A binder for the Babesia selenoprotein F/M domain-containing protein faces a mixed chemical problem: the site is largely helical, with leucines, methionines and tyrosines lying among charged and polar side chains. Greasy surface needs covering without leaving polar groups buried and unpaired. Every structure and effect described here comes from computer prediction, and no binding was measured.

Target sequence: MRSNAAKRIDRMLTFRPMPLNQLKKIEVTYARNNECVSDFVRDLVPLMAYGNKHIVFRTKTVEAEEEEYCALSLNSGSNTTLNLKLYRYPLQILQRILDIAGTEAEDTRNS

Starting binder, with two helices facing the target: SGEEERMKAWLEQMKALAFRRWLERKREAARAAGREVEVSLEEMAAAANEIERRFEGYLEEWRRLRQ

Here is the predicted structure of the unmutated complex.
């Protein structure tokens, strides 16, 4: 009988990542005092980059009075810009990116 | 399945990526130090537990504020 820890590790090692195939580039411009975006850049962006080697990630800090935005460049040539002053929690930003450019989770393969 | 189901699916992916990245960094650090890579099941379980707690915290905050 395998332990619960061994089962969890096995799932993490064998889980197939869901790629952001539609994205070519993600640019994040934010103020250092924006805690939400700072957490997103620190905790989530590195994982997105690790799982999606095809995406070019650019991050840049600016002063608080400057515009804060996330520019998404799609393989189609389309561009979308998120106003980063609108979000309070990092998962809100992730959710919006997924809505715009995420390949649907495992469900698309079950059609 | 709704918005929450999609977020949960993405979080499972992110947790798996976080674990794989953690393990890769352990291997790289060992190689840089000239050591063989050795990560015990106990160490892997502790890392997986920490990752699980972190992302559960993110999900709980996301849920609470949607209500």
């Amino acid at each position: 009988m395998r332990s619960n820890a061994a089962k969890r590790i096995d799932r993490m090692l064998t889980f197939r990542p869901m790629p952001l195939n539609q994205l070519k580039k993600i640019e994040v411009t934010y103020a250092r005092n924006n805690e939400c975006v700072s957490d997103f850049v620190r905790d989530l962006v590195p994982l997105m980059a690790y799982g999606n080697k095809h995406i070019v990630f650019r991050t840049k800090t600016v002063e608080a009075e400057e515009e804060e935005y996330c520019a998404l460049s799609l393989n189609s040539g389309s561009n979308t810009t998120l106003n980063l002053k609108l979000y309070r929690y990092p998962l809100q930003i992730l959710q919006r990116i997924l809505d715009i450019a995420g390949t649907e989770a495992e469900d698309t393969r079950n059609s | 399945s709704g918005e929450e189901e999609r977020m949960k699916a993405w979080l499972e992916q992110m947790k798996a990526l976080a674990f794989r990245r953690w393990l890769e960094r352990k291997r790289e650090a060992a190689r840089a130090a000239g050591r063989e890579v050795e990560v015990s099941l106990e160490e892997m379980a502790a890392a997986a537990n920490e990752i699980e707690r972190r992302f559960e915290g993110y999900l709980e905050e996301w849920r609470r504020l949607r209500q």

Each variant is compared with the parent sequence, meaning the best design so far. Replacements are always in the binder.

Problem: Is A48D with L59R predicted to gain affinity?

Solution: No, predicted affinity falls sharply, and the parent stays. In helix 2, A48 rests on target M12 and L59 grazes target L91. The variant cannot be placed reliably, so its contacts are unknown. Charges beside these nonpolar residues may be costly to bury.

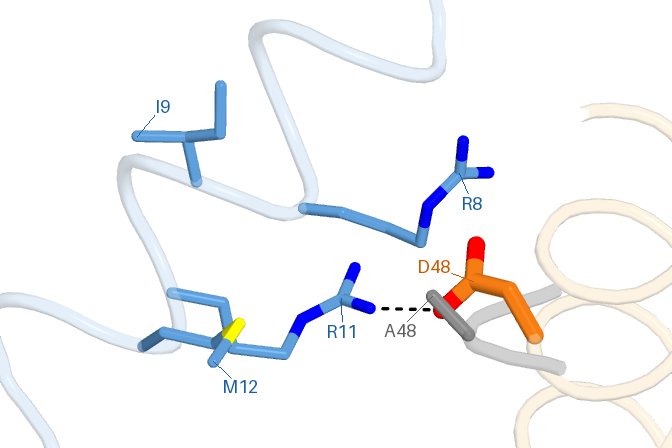
A48D near target R8, I9, R11 and M12, with the old side chain gray, the new one orange and target residues blue. In every panel, a dashed line is a polar contact in that particular model; the description keeps to bonds found in a majority of the models.

Problem: If I introduce L11Y and A16L, does predicted binding go down?

Solution: Yes, it drops steeply, and neither is kept. In helix 1, L11 lies against target L91, and A16 against target M12 and F15. No dependable binding mode emerges, perhaps because one or both larger side chains lack room.

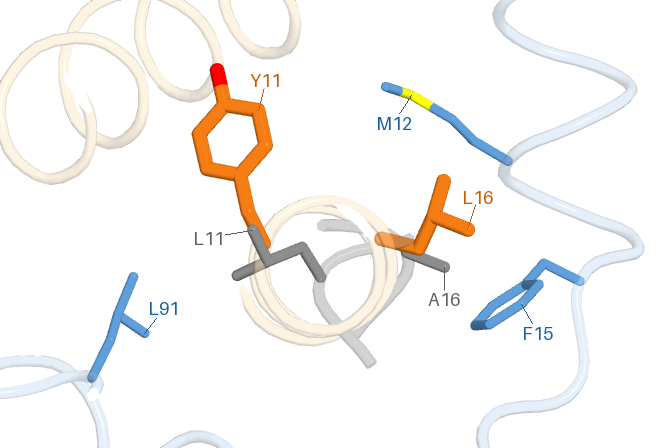
A16L and L11Y near target M12, F15 and L91.

Problem: Is modelled binding tighter or looser after E3P and N49T?

Solution: Tighter, and this becomes the parent sequence. Proline gives up the hydrogen bond and packing of E3 with target Q95, while T49 preserves asparagine's hydrogen bond to target R8. Binder M14 also reaches target M18. Proline often suits a helix's first turn, but neither replacement can be credited alone.

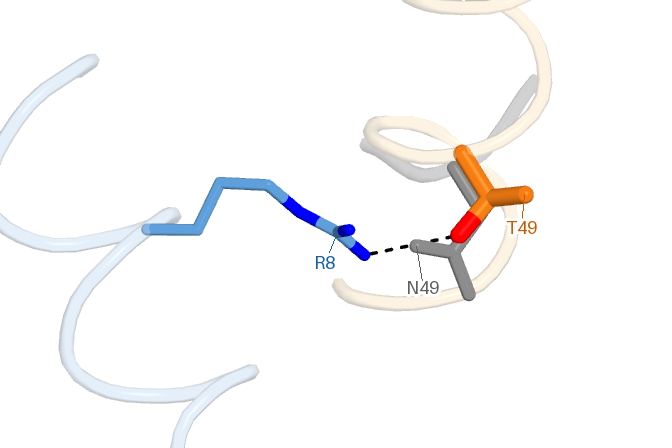
N49T beside target R8.

Problem: Do A9W, F19I and E61W together raise predicted affinity?

Solution: No, they greatly reduce it and are discarded. In the parent, A9 has no lasting target contact, F19 covers target I9, M12 and L13, and E61 leans on target Y89. The variant has no trustworthy placement. Losing the broad ring at 19 is one plausible cause.

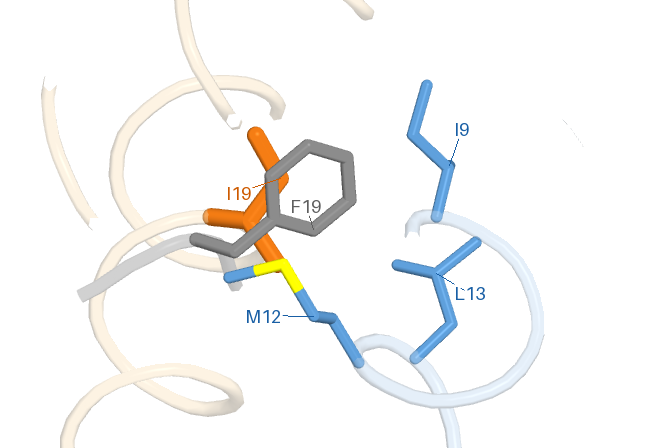
F19I near target I9, M12 and L13.

Problem: Suppose I introduce L41V and W62Y. Is binding expected to go down?

Solution: Yes, it drops, so the parent stands. Both sit in helix 2. L41 meets target A6, whereas valine only brushes target I9. Y62 retains tryptophan's contact with target L91 and hydrogen bond to Q95, but stops packing against Q95. Both smaller side chains probably cover less surface.

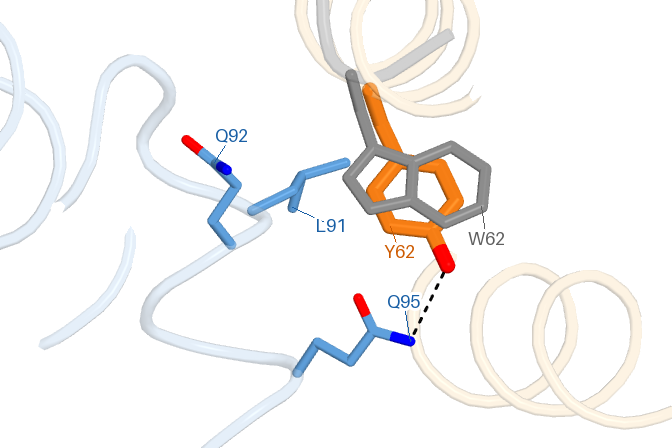
W62Y near target L91, Q92 and Q95.

Problem: Tighter or looser predicted binding after M14W and F19V?

Solution: Looser, and both are dropped. At 14, tryptophan keeps target L47 but trades M18 and L44 for M48 and L94. Valine at 19 holds only target M12, losing I9 and L13. As with isoleucine earlier, a short branched side chain seems a poor stand-in for phenylalanine, though M14W may contribute.

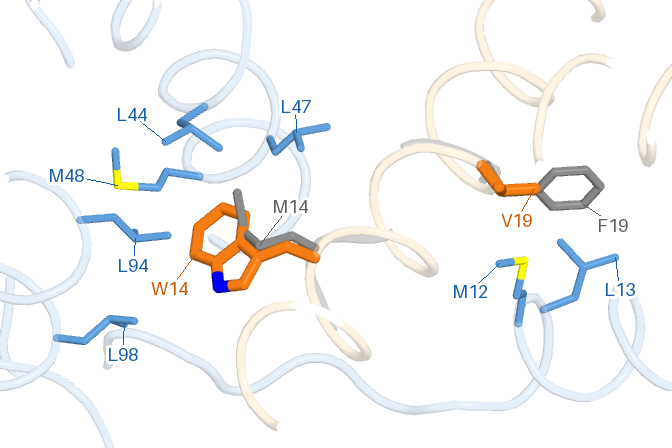
M14W and F19V among target M12, L13, L44, L47, M48, L94 and L98.

Problem: Is R20Q with A45L a gain-of-affinity pair in the model?

Solution: Yes, predicted affinity improves, and both carry forward. Q20 in helix 1 hydrogen-bonds to the target backbone at M12 and L13, where arginine bonded at F15, and still lies against L13 and Y50. In helix 2, L45 settles onto target A5 and I9, which alanine hardly reached. These gains may outweigh binder W62 losing hold of target Q95.

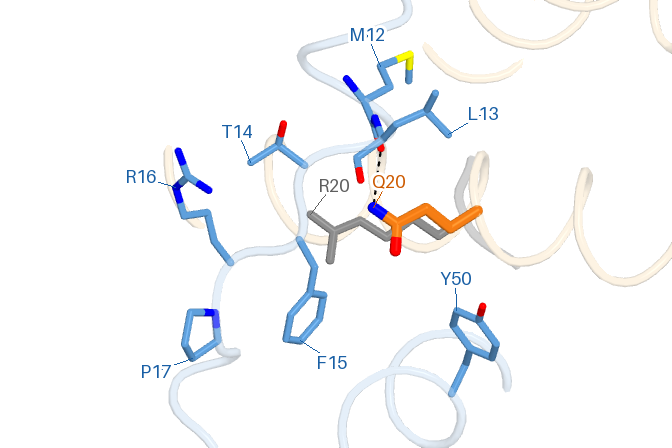
R20Q beside target M12 through P17 and Y50.

Problem: If I make W10V and L65A, does computed binding go down?

Solution: No, it goes up, giving a new parent sequence. W10 spans target M18, P19, L20, L94 and L98, while valine touches just L98. A65 keeps target Y89 but lets go of Q92. Binder W62 regains its packing and hydrogen bond with target Q95, so trimming bulk may let the helices seat better.

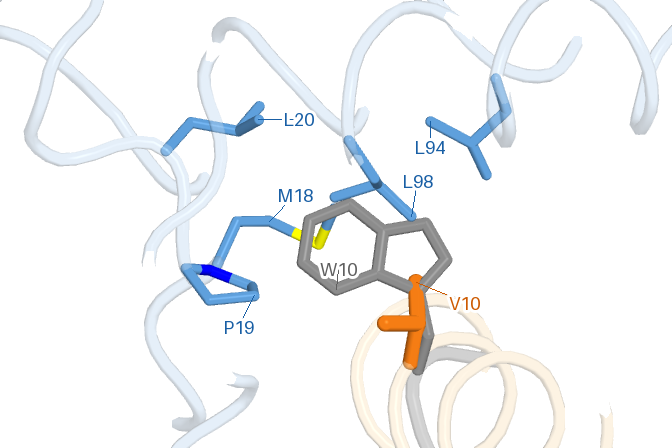
W10V near target M18, P19, L20, L94 and L98.

Problem: Is predicted binding tighter or looser with R6E, A18S and Y58I?

Solution: Much looser, and none is kept. Glutamate at 6 forfeits the salt bridge to target D99, which shares its charge. S18 touches target L47, as alanine does. Y58, in helix 2, hydrogen-bonds to target R42 and D43 and contacts D39, D43, P90 and L91. Isoleucine, with no ring or hydroxyl, retains only L91. The lost polar partners are likely causes.

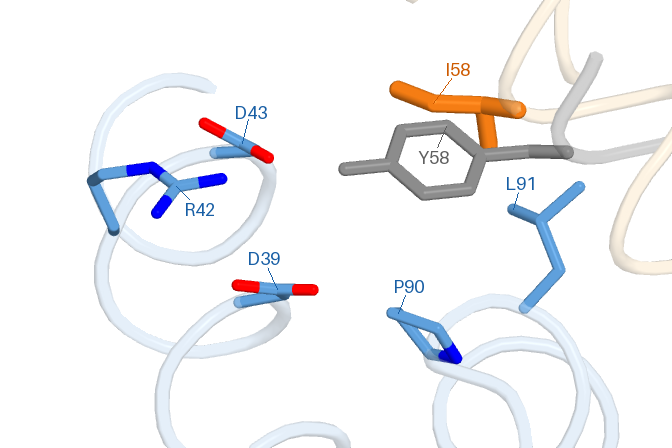
Y58I near target D39, R42, D43, P90 and L91.

Problem: Does R6H with A18M increase predicted affinity?

Solution: No, it reduces it, and the parent remains. Histidine, shorter than arginine and mostly neutral, loses the salt bridge to target D99 and merely skims Q95. Methionine at 18 meets target L47 but finds no new partner. The missing charge pair is the likelier explanation.

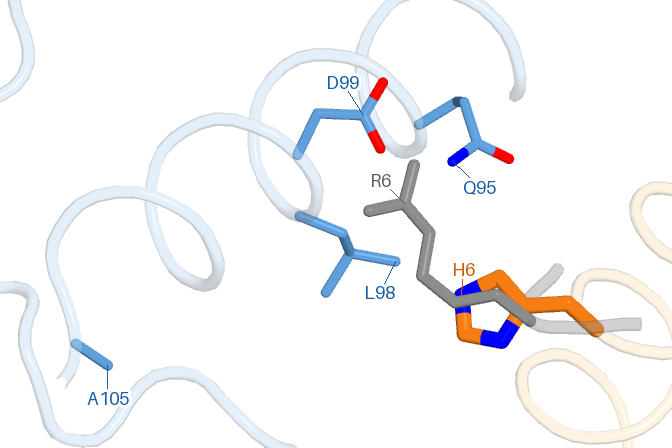
R6H near target Q95, L98, D99 and A105.

Problem: If I introduce Q13M and L45I, does modelled binding fall?

Solution: No, it holds about steady, and the parent is retained. Position 13 shifts along a target loop from R16 to M18 and P19, while I45 keeps target A5 but loses I9. Binder E52 also reaches target M12. The gains and losses may cancel.

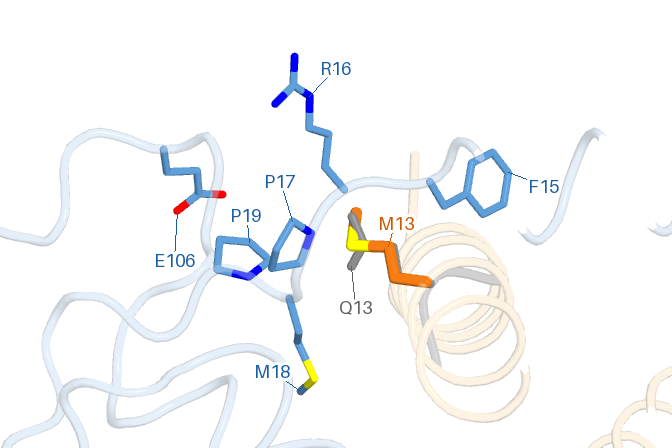
Q13M near target F15 through P19 and E106.

Problem: Tighter or looser predicted binding after V10W, Q13R and Y58I?

Solution: Far looser, so all are set aside. Tryptophan adds target M18 and P19 to valine's contact with L98, and position 13 moves from target R16 to M18. I58 again keeps only target L91, and binder W62 loses target Q92 and Q95. With R6 intact this time, suspicion of Y58I grows, although restored bulk at 10 may also hurt.

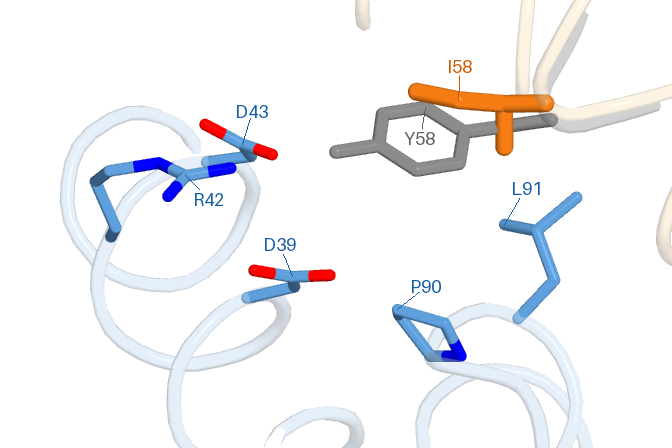
Y58I beside target D39, R42, D43, P90 and L91.

Problem: Is R6L with Y58H expected to gain affinity?

Solution: No, predicted affinity drops heavily, and the parent stays. Leucine cannot pair with target D99 and makes no stable contact. H58 preserves the hydrogen bond to target D43 and contact with L91, but loses D39, R42 and P90. A smaller polar ring apparently lacks tyrosine's reach, though the lost salt bridge may share the blame.

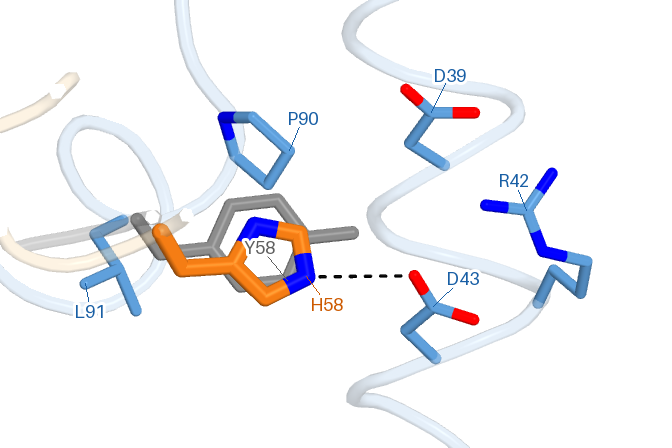
Y58H near target D39, R42, D43, P90 and L91.

Problem: If I introduce R21L, A48V and E50R, does predicted binding go down?

Solution: No, it rises, and all three enter the parent sequence. L21 lies on target Y50 as arginine did, but without a charge. V48 rests against target R8 and M12, which alanine scarcely met. Position 50 has no lasting target contact either way. Binder K15 and E52 reach target M12, and binder L17 gains target L47, while Q20 loses target L13. Better nonpolar packing may explain the gain, consistent with the earlier loss when 48 was aspartate.

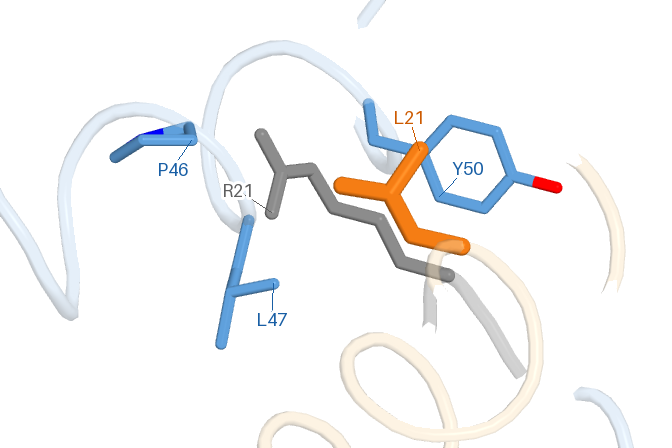
R21L near target P46, L47 and Y50.

Problem: Is computed binding tighter or looser after K15R and R54H?

Solution: Looser, and neither is adopted. R15 touches target M12 just as lysine does. In helix 2, H54 still contacts target D43, but a hydrogen bond takes the place of arginine's salt bridge, and binder Y58 loses its bond to target R42. Weaker pairing at this charged patch is the probable cause.

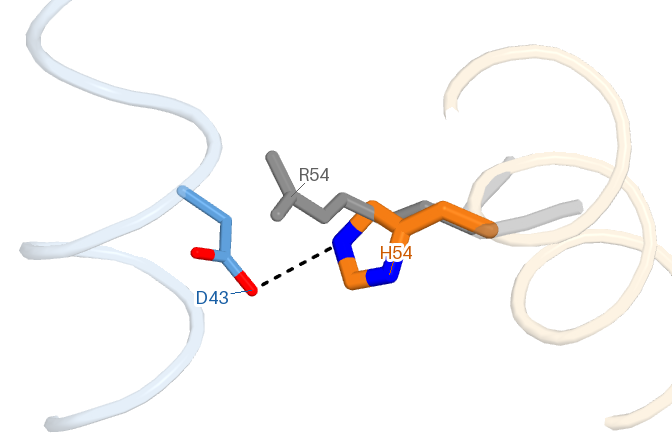
R54H beside target D43.

Problem: Do K15Y and L45Y improve predicted affinity?

Solution: No, they lower it greatly, and the parent stands. Y15 still meets target M12, and Y45 still meets target A5 and I9. Elsewhere, binder L11, L17 and E24 lose their respective contact with target L91, contact with G51 and hydrogen bond to Y50. The bulky rings may nudge helix 1 out of position.

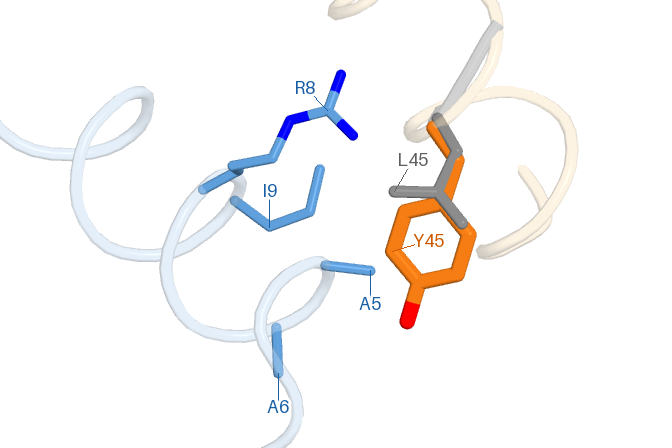
L45Y near target A5, A6, R8 and I9.

The best design carries E3P, W10V, R20Q, R21L, A45L, A48V, N49T, E50R and L65A. It has a confidently modelled interface and is predicted to bind far better than the start.

Its sequence: SGPEERMKAVLEQMKALAFQLWLERKREAARAAGREVEVSLEEMLAAVTRIERRFEGYLEEWRRARQ

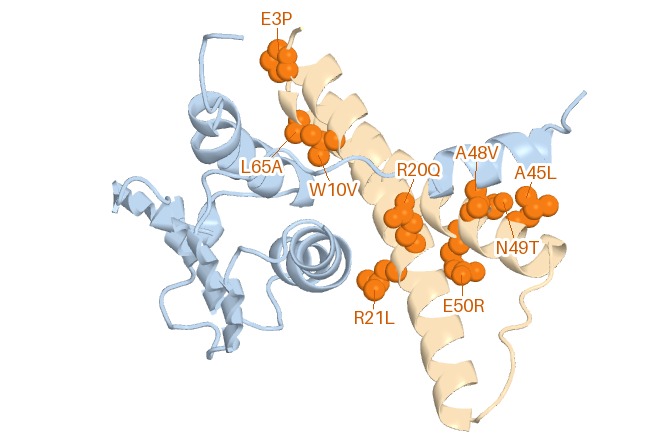
The whole final complex, with the target pale blue, the binder pale orange and side chains that differ from the start as orange spheres.

Since replacements came in groups, single-position preferences are inferences. The predictions favor a nonpolar core, with binder M14, L17, A18 and F55 around target L47, L11 on target L91, L21 on target Y50, and F19 across target I9, M12 and L13. Moderate aliphatic side chains suit binder positions 10, 45 and 48.

Around that core, the predictions favor arginines at binder 6 and 54 for target D99 and D43, tyrosine at 58 for target R42 and D43, and tryptophan at 62 for target L91 and Q95. Binder Q20, E24 and T49 hydrogen-bond to the target's M12 backbone, Y50 and R8, respectively. They argue against shrinking F19 or Y58, removing either arginine, placing an acid at 48, or adding large rings at 14, 15 or 45.